Scientist: The target is an HPt domain-containing protein from Phyllobacteriaceae, possibly just one domain of it, and the binder is a nanobody.

Target: MLALFVQQALSVRDKIVDADLKDRLLLAHGLKGSARGVGAFAIADCATEIERSPEDGQTLKRLGKLIDEVRDFIAAINR

Starting nanobody: QVQLQESGGGLVQPGGSLRLSCAASGSISSMKFVGWYRQPPGKQREWVATILSSDAKLYADSVKGRFAISRDNAKNTVYLQMNDLKPEDTAVYYCNAYSPSSESWGQGTQVTVSS

The predicted pose of the binder on its target:
Amino acid sequence: MLALFVQQALSVRDKIVDADLKDRLLLAHGLKGSARGVGAFAIADCATEIERSPEDGQTLKRLGKLIDEVRDFIAAINR
Amino acid sequence: QVQLQESGGGLVQPGGSLRLSCAASGSISSMKFVGWYRQPPGKQREWVATILSSDAKLYADSVKGRFAISRDNAKNTVYLQMNDLKPEDTAVYYCNAYSPSSESWGQGTQVTVSS
């Protein structure tokens, strides 16, 4: 479950910074739902912040860092 | 290499609560992941909860809403608050601290939830 989520989350990370506002909100909304479904609540909360303030570059950077940390954790646990 | 010691296990009735502690010999804040695993009787060890270096927290589906992981860097300790305990939570609980250069496990603490 988490491994499949991480693949989706990495795709969102790669697209969300360059997305226009409409697409950014759609990506954040989708990620929020998927993150809650797998228990990645820090990512879901960060996606909620993006929905509220979609032009906040610091929140977008924080999302990327959180996704990278979860990716690294999944790699460690599955080794 | 960080050395870990768990405590706080015991016997509790269903619906009860326990708080596990994981005390570290070195700086826990320098570890990339610190978390809890458990091994139920006759089963393989399974992941329970992890706190990331950013303080982000992850939980297994079976414990979401009932367990809470936290860290106290001043005391060099990670906690697992376990509420609404169920018989299926019966296991030896292990603390794990991970970095790319090292990984440490504690000796484990027994949690028994008996109806």

Where do they meet?

Colleague: On a mostly helical surface. The nanobody gathers hydrophobic side chains around the target's Phe73, hydrogen-bonds to its Glu69, and forms salt bridges with its Asp72 and Arg79. All structures and outcomes here are predictions, with no binding measurements behind them. Numbering runs sequentially along each chain, not by an antibody scheme.

Scientist: Take each mutant against the incumbent, the best design so far. What does F33Y do? In CDR1, Phe33 rests against the target's Asp72, Phe73 and Ala76.

Colleague: The modelled interaction gets weaker, so Phe33 stays. The mutant has no reliable placement on the target, which leaves the added hydroxyl's role unclear.

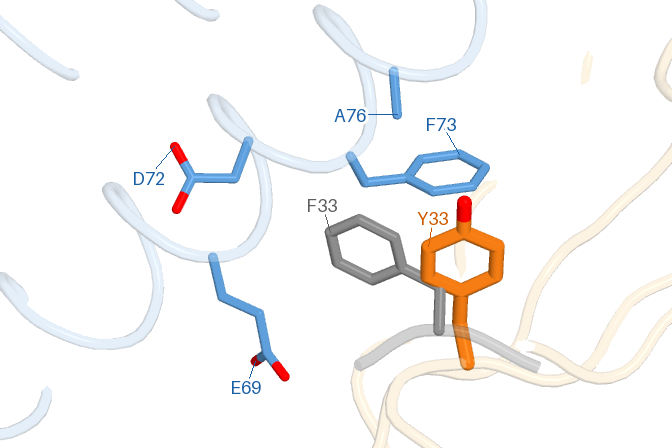
F33Y beside target Glu69, Asp72, Phe73 and Ala76, with the old side chain gray, the new one orange and target residues blue. The close-ups each come from a single predicted structure, whose polar contacts are dashed; the discussion ignores those that don't recur across predictions.

Scientist: And P100S? Pro100, in CDR3, has no consistent contact with the target.

Colleague: The predicted effect is negative. Serine finds no partner either, and the binder's Lys32 stops packing against target Asp72. Proline may help indirectly by restraining the loop.

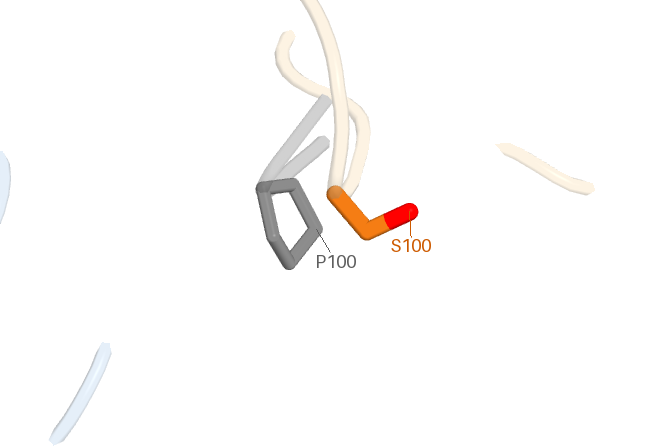
P100S, with the old binder superimposed on the new pose and no target residue close enough to draw.

Scientist: Binder Lys32 both touches target Asp72 and forms a salt bridge with it. What about K32I?

Colleague: The modelled interface deteriorates sharply, and no dependable pose emerges. Isoleucine is uncharged and branches near the backbone, either of which might suit this spot poorly.

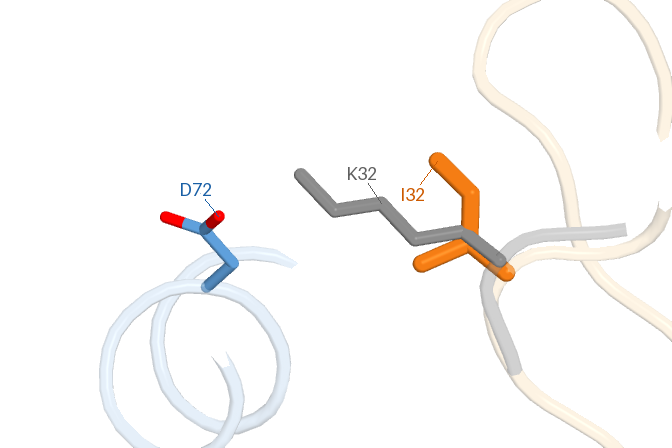
K32I with target Asp72.

Scientist: K57P changes a CDR2 lysine that only grazes the target's Gly39 and Phe41. How does it fare?

Colleague: The modelled interaction gets stronger, making this the incumbent. Pro57 merely brushes target Gly39, but the binder's Lys64 gains a hydrogen bond to the backbone of target Gly37. Proline perhaps favors a useful loop shape.

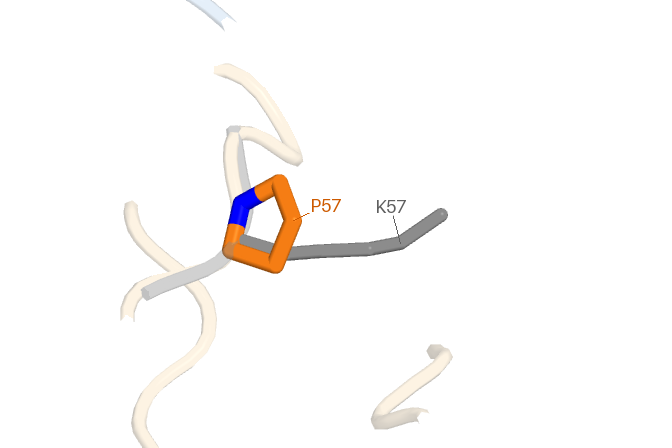
K57P, with no target residue near enough to show.

Scientist: In CDR3, Tyr98 now lies against the target's Ala76 and Arg79. What happens with Y98A?

Colleague: The predicted effect is strongly negative. Alanine holds no lasting contact, binder Glu103 loses its salt bridge to target Arg79, and binder Lys32 its packing on target Asp72. A methyl group may be too small to support this edge of the interface.

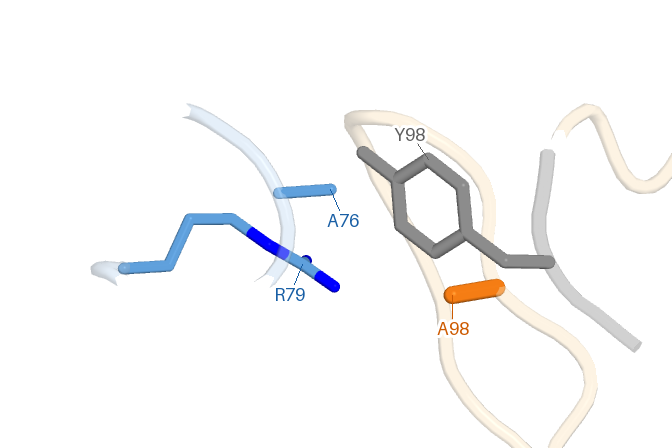
Y98A with target Ala76 and Arg79.

Scientist: What about A56Q? Ala56, in CDR2, scarcely reaches the target's Ala42 and Leu66.

Colleague: The modelled interface improves, and the swap joins K57P. Glutamine packs against target Ala40, Ala42 and Ile43 and hydrogen-bonds to the Ala42 backbone. Other contacts come and go, with binder Leu52 now reaching target Val70. The likely benefit is a longer side chain whose amide finds a backbone partner.

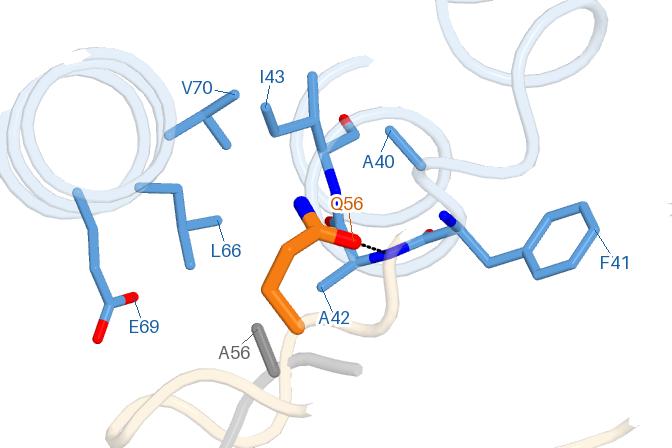
A56Q among target Ala40, Phe41, Ala42, Ile43, Leu66, Glu69 and Val70.

Scientist: Binder Lys32 still has its salt bridge to target Asp72. What does K32L give?

Colleague: A much weaker modelled interaction. The pose shifts, leucine meets target Arg13, and several contacts disappear, including binder Leu58 with target Val70. Together with isoleucine, this suggests that an aliphatic side chain is a poor substitute for lysine beside this acidic patch.

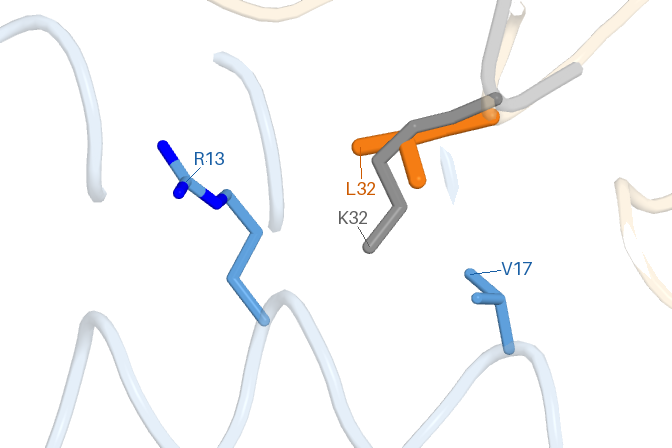
K32L with target Arg13 and Val17, the old binder superimposed on the new pose.

Scientist: And Q56F, replacing the glutamine that touches target Ala40, Ala42 and Ile43 and bonds to the backbone there?

Colleague: The modelled interface deteriorates. Phenylalanine keeps that packing and adds target Leu66 and Val70, but cannot make the hydrogen bond. Among other shifts, binder Trp47 leaves target Leu2. Extra hydrophobic contact apparently does not repay the loss of the amide.

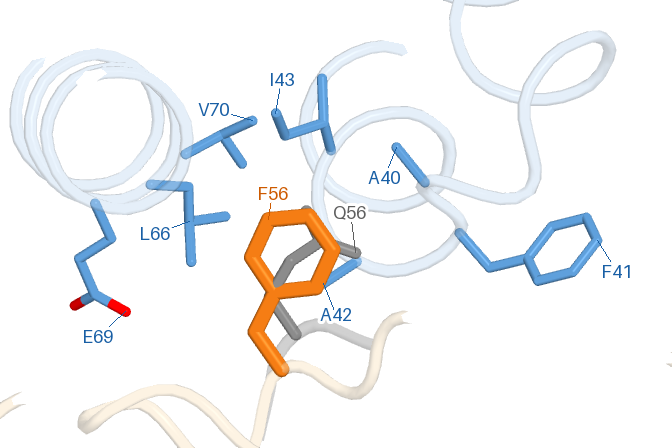
Q56F among target Ala40, Phe41, Ala42, Ile43, Leu66, Glu69 and Val70.

Scientist: L52A/L58D changes two CDR2 leucines. Both touch the target's Val70 and Phe73, and Leu52 also meets its Glu69. What follows?

Colleague: A large negative predicted effect, with no trustworthy pose. Shrinking one leucine and charging the other probably spoils the hydrophobic cover over that patch, though their shares cannot be separated.

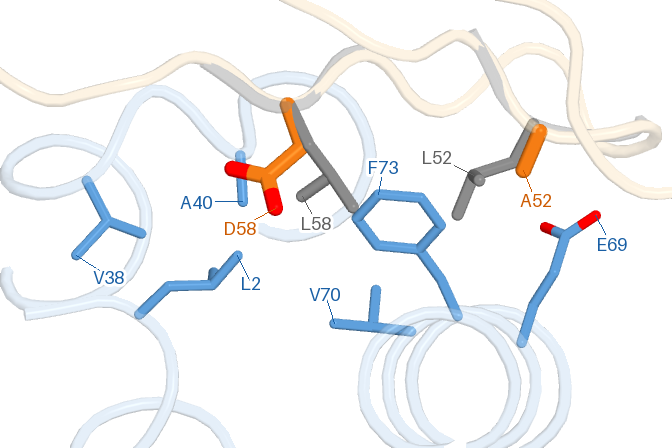
L52A/L58D overlaid on the earlier design's pose, with target Leu2, Val38, Ala40, Glu69, Val70 and Phe73.

Scientist: How about S53T/Y98N? Binder Ser53 bonds to target Glu69 through both backbone and side chain, while binder Tyr98 touches target Ala76.

Colleague: The modelled interaction gets far weaker. Thr53 keeps a hydrogen bond to Glu69 but loses the backbone one, Asn98 has no stable contact, and the salt bridges to target Asp72 and Arg79 vanish. Threonine's branching, asparagine's short polar side chain, or both could be responsible.

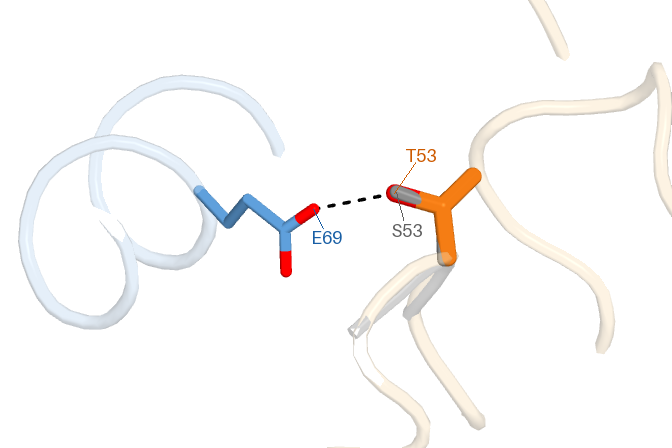
The S53T swap with target Glu69.

Scientist: Consider F33I/Q56E. Binder Phe33 contacts target Asp72, Phe73 and Ala76, and binder Gln56 has its packing and hydrogen bond around target Ala42.

Colleague: Here the modelled interface deteriorates badly, and the binder's placement is uncertain. Isoleucine removes an aromatic ring, while glutamate adds charge and lacks the amide's hydrogen-bond donor. Either might matter.

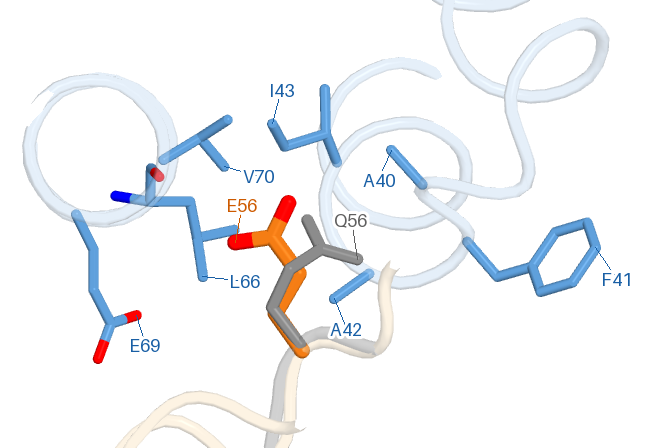
Q56E overlaid on the earlier design's pose, with target Ala40, Phe41, Ala42, Ile43, Leu66, Glu69 and Val70.

Scientist: F33Y/Y98M replaces that same phenylalanine, on target Asp72, Phe73 and Ala76, and the binder tyrosine that also touches Ala76. What is the result?

Colleague: The predicted effect is positive, and both swaps enter the incumbent. Tyr33 packs only against target Phe73, Met98 has no persistent contact, and the salt bridges to target Asp72 and Arg79 are gone. These contacts do not explain the gain. F33Y alone is unfavorable in the starting design, so its effect may depend on Met98 or the CDR2 swaps, but neither new residue can take sole credit.

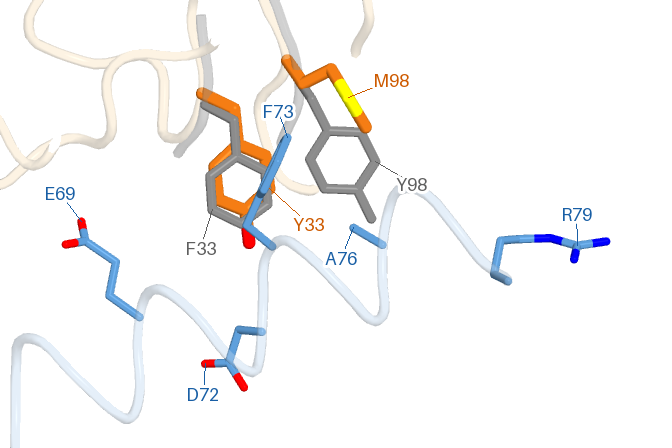
F33Y/Y98M with target Glu69, Asp72, Phe73, Ala76 and Arg79.

Scientist: What about P57F/L58I? Binder Pro57 now skims the target from Gly39 to Ala42, and binder Leu58 sits on target Val70 and Phe73.

Colleague: The modelled interaction becomes much weaker. Phe57 only grazes target Gly39, and Ile58 trades target Val70 for Ala40. Despite some gains, including a salt bridge from binder Asp55 to target Arg62, the binder's Ser53 and Ser54 lose their backbone hydrogen bonds to target Glu69. The pair plausibly disturbs how CDR2 sits.

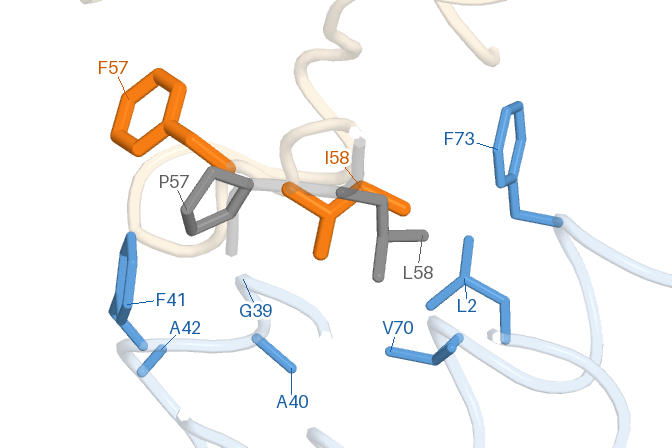
P57F/L58I with target Leu2, Gly39, Ala40, Phe41, Ala42, Val70 and Phe73.

Scientist: And L52W/Q56M? Binder Leu52 touches target Glu69, Val70 and Phe73, while binder Gln56 now bonds to the backbone of target Phe41 as well as Ala42.

Colleague: The predicted effect is heavily negative, and no pose is convincing. Tryptophan may crowd the helix, and methionine cannot reproduce the amide's bonds, but this mutant isolates neither cause.

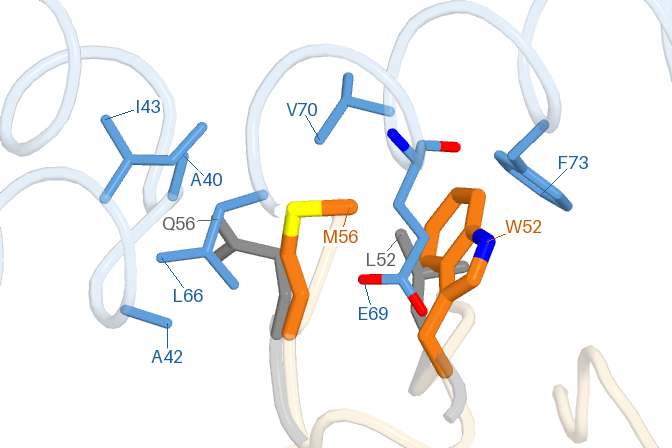
L52W/Q56M overlaid on the earlier design's pose, with target Ala40, Ala42, Ile43, Leu66, Glu69, Val70 and Phe73.

Scientist: Ser101, in CDR3, has no regular target contact. What does S101T do?

Colleague: The modelled interface is essentially unchanged, so the incumbent stays. Threonine also finds no steady partner, which probably explains why its extra methyl matters so little.

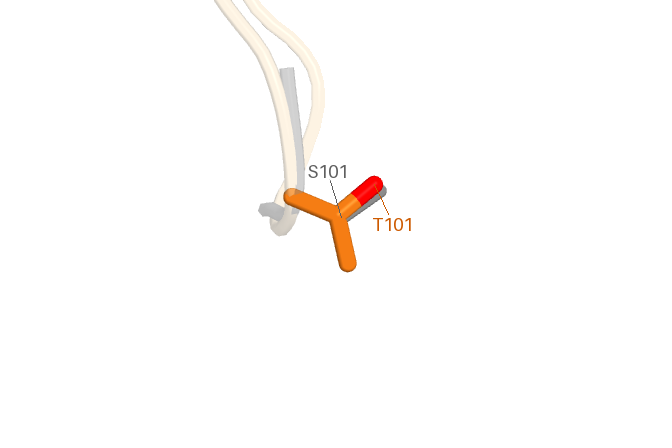
S101T, with no target residue close enough to appear.

Scientist: What about Q56L? Binder Gln56 lies against target Ala40, Ala42 and Ile43, bonding to the backbone of Phe41 and Ala42.

Colleague: The modelled interaction weakens greatly. Leucine keeps the packing and adds target Leu66, but the hydrogen bonds go. Elsewhere, binder Trp47 leaves target Ile77, binder Tyr59 leaves target Gly39, and binder Ser53 loses its backbone bond to target Glu69. As with phenylalanine, hydrophobic bulk seems unable to replace a polar anchor.

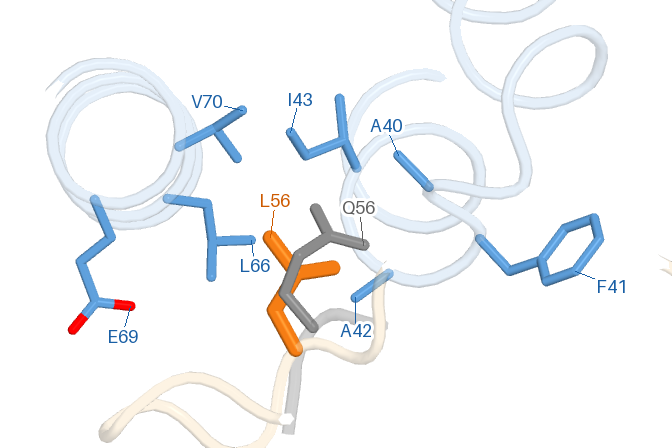
Q56L among target Ala40, Phe41, Ala42, Ile43, Leu66, Glu69 and Val70.

Scientist: Which design comes out best overall?

Colleague: The one carrying F33Y/A56Q/K57P/Y98M, whose modelled interaction is far stronger than the starting nanobody's and whose interface is confidently predicted.

Its sequence: QVQLQESGGGLVQPGGSLRLSCAASGSISSMKYVGWYRQPPGKQREWVATILSSDQPLYADSVKGRFAISRDNAKNTVYLQMNDLKPEDTAVYYCNAMSPSSESWGQGTQVTVSS

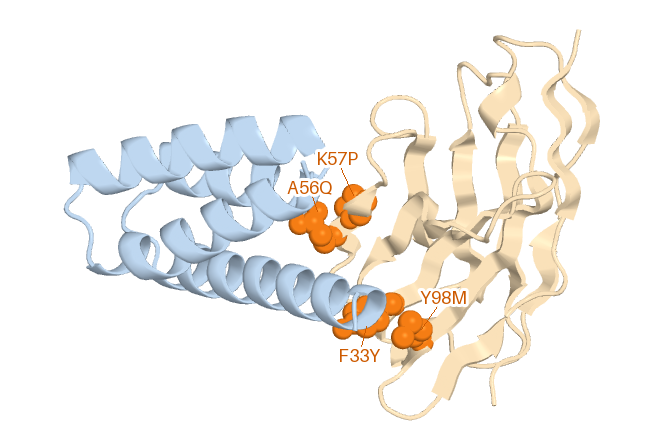
The whole final complex, with the target pale blue, the binder pale orange and side chains that differ from the start as orange spheres.

Scientist: So what does this target want from a binder?

Colleague: The predictions favor a largely hydrophobic cradle for target Phe73, built from binder Tyr33, Trp47, Thr50, Leu52 and Leu58, with both leucines also covering target Val70. Around it they favor well-placed hydrogen bonds: binder Ser53 and Ser54 to target Glu69, binder Gln56 to the target backbone at Phe41 and Ala42, and binder Lys64 to that at Gly37. In the binder, proline suits position 57, probably by shaping CDR2, and Met98 is favored together with Tyr33.

They argue against isoleucine or leucine at binder position 32, although the best design lacks that lysine's salt bridge, and against alanine at 98, serine at 100 and hydrophobic replacements for Gln56. Changing Leu52 or Leu58 also looks risky, though that evidence comes only from paired swaps.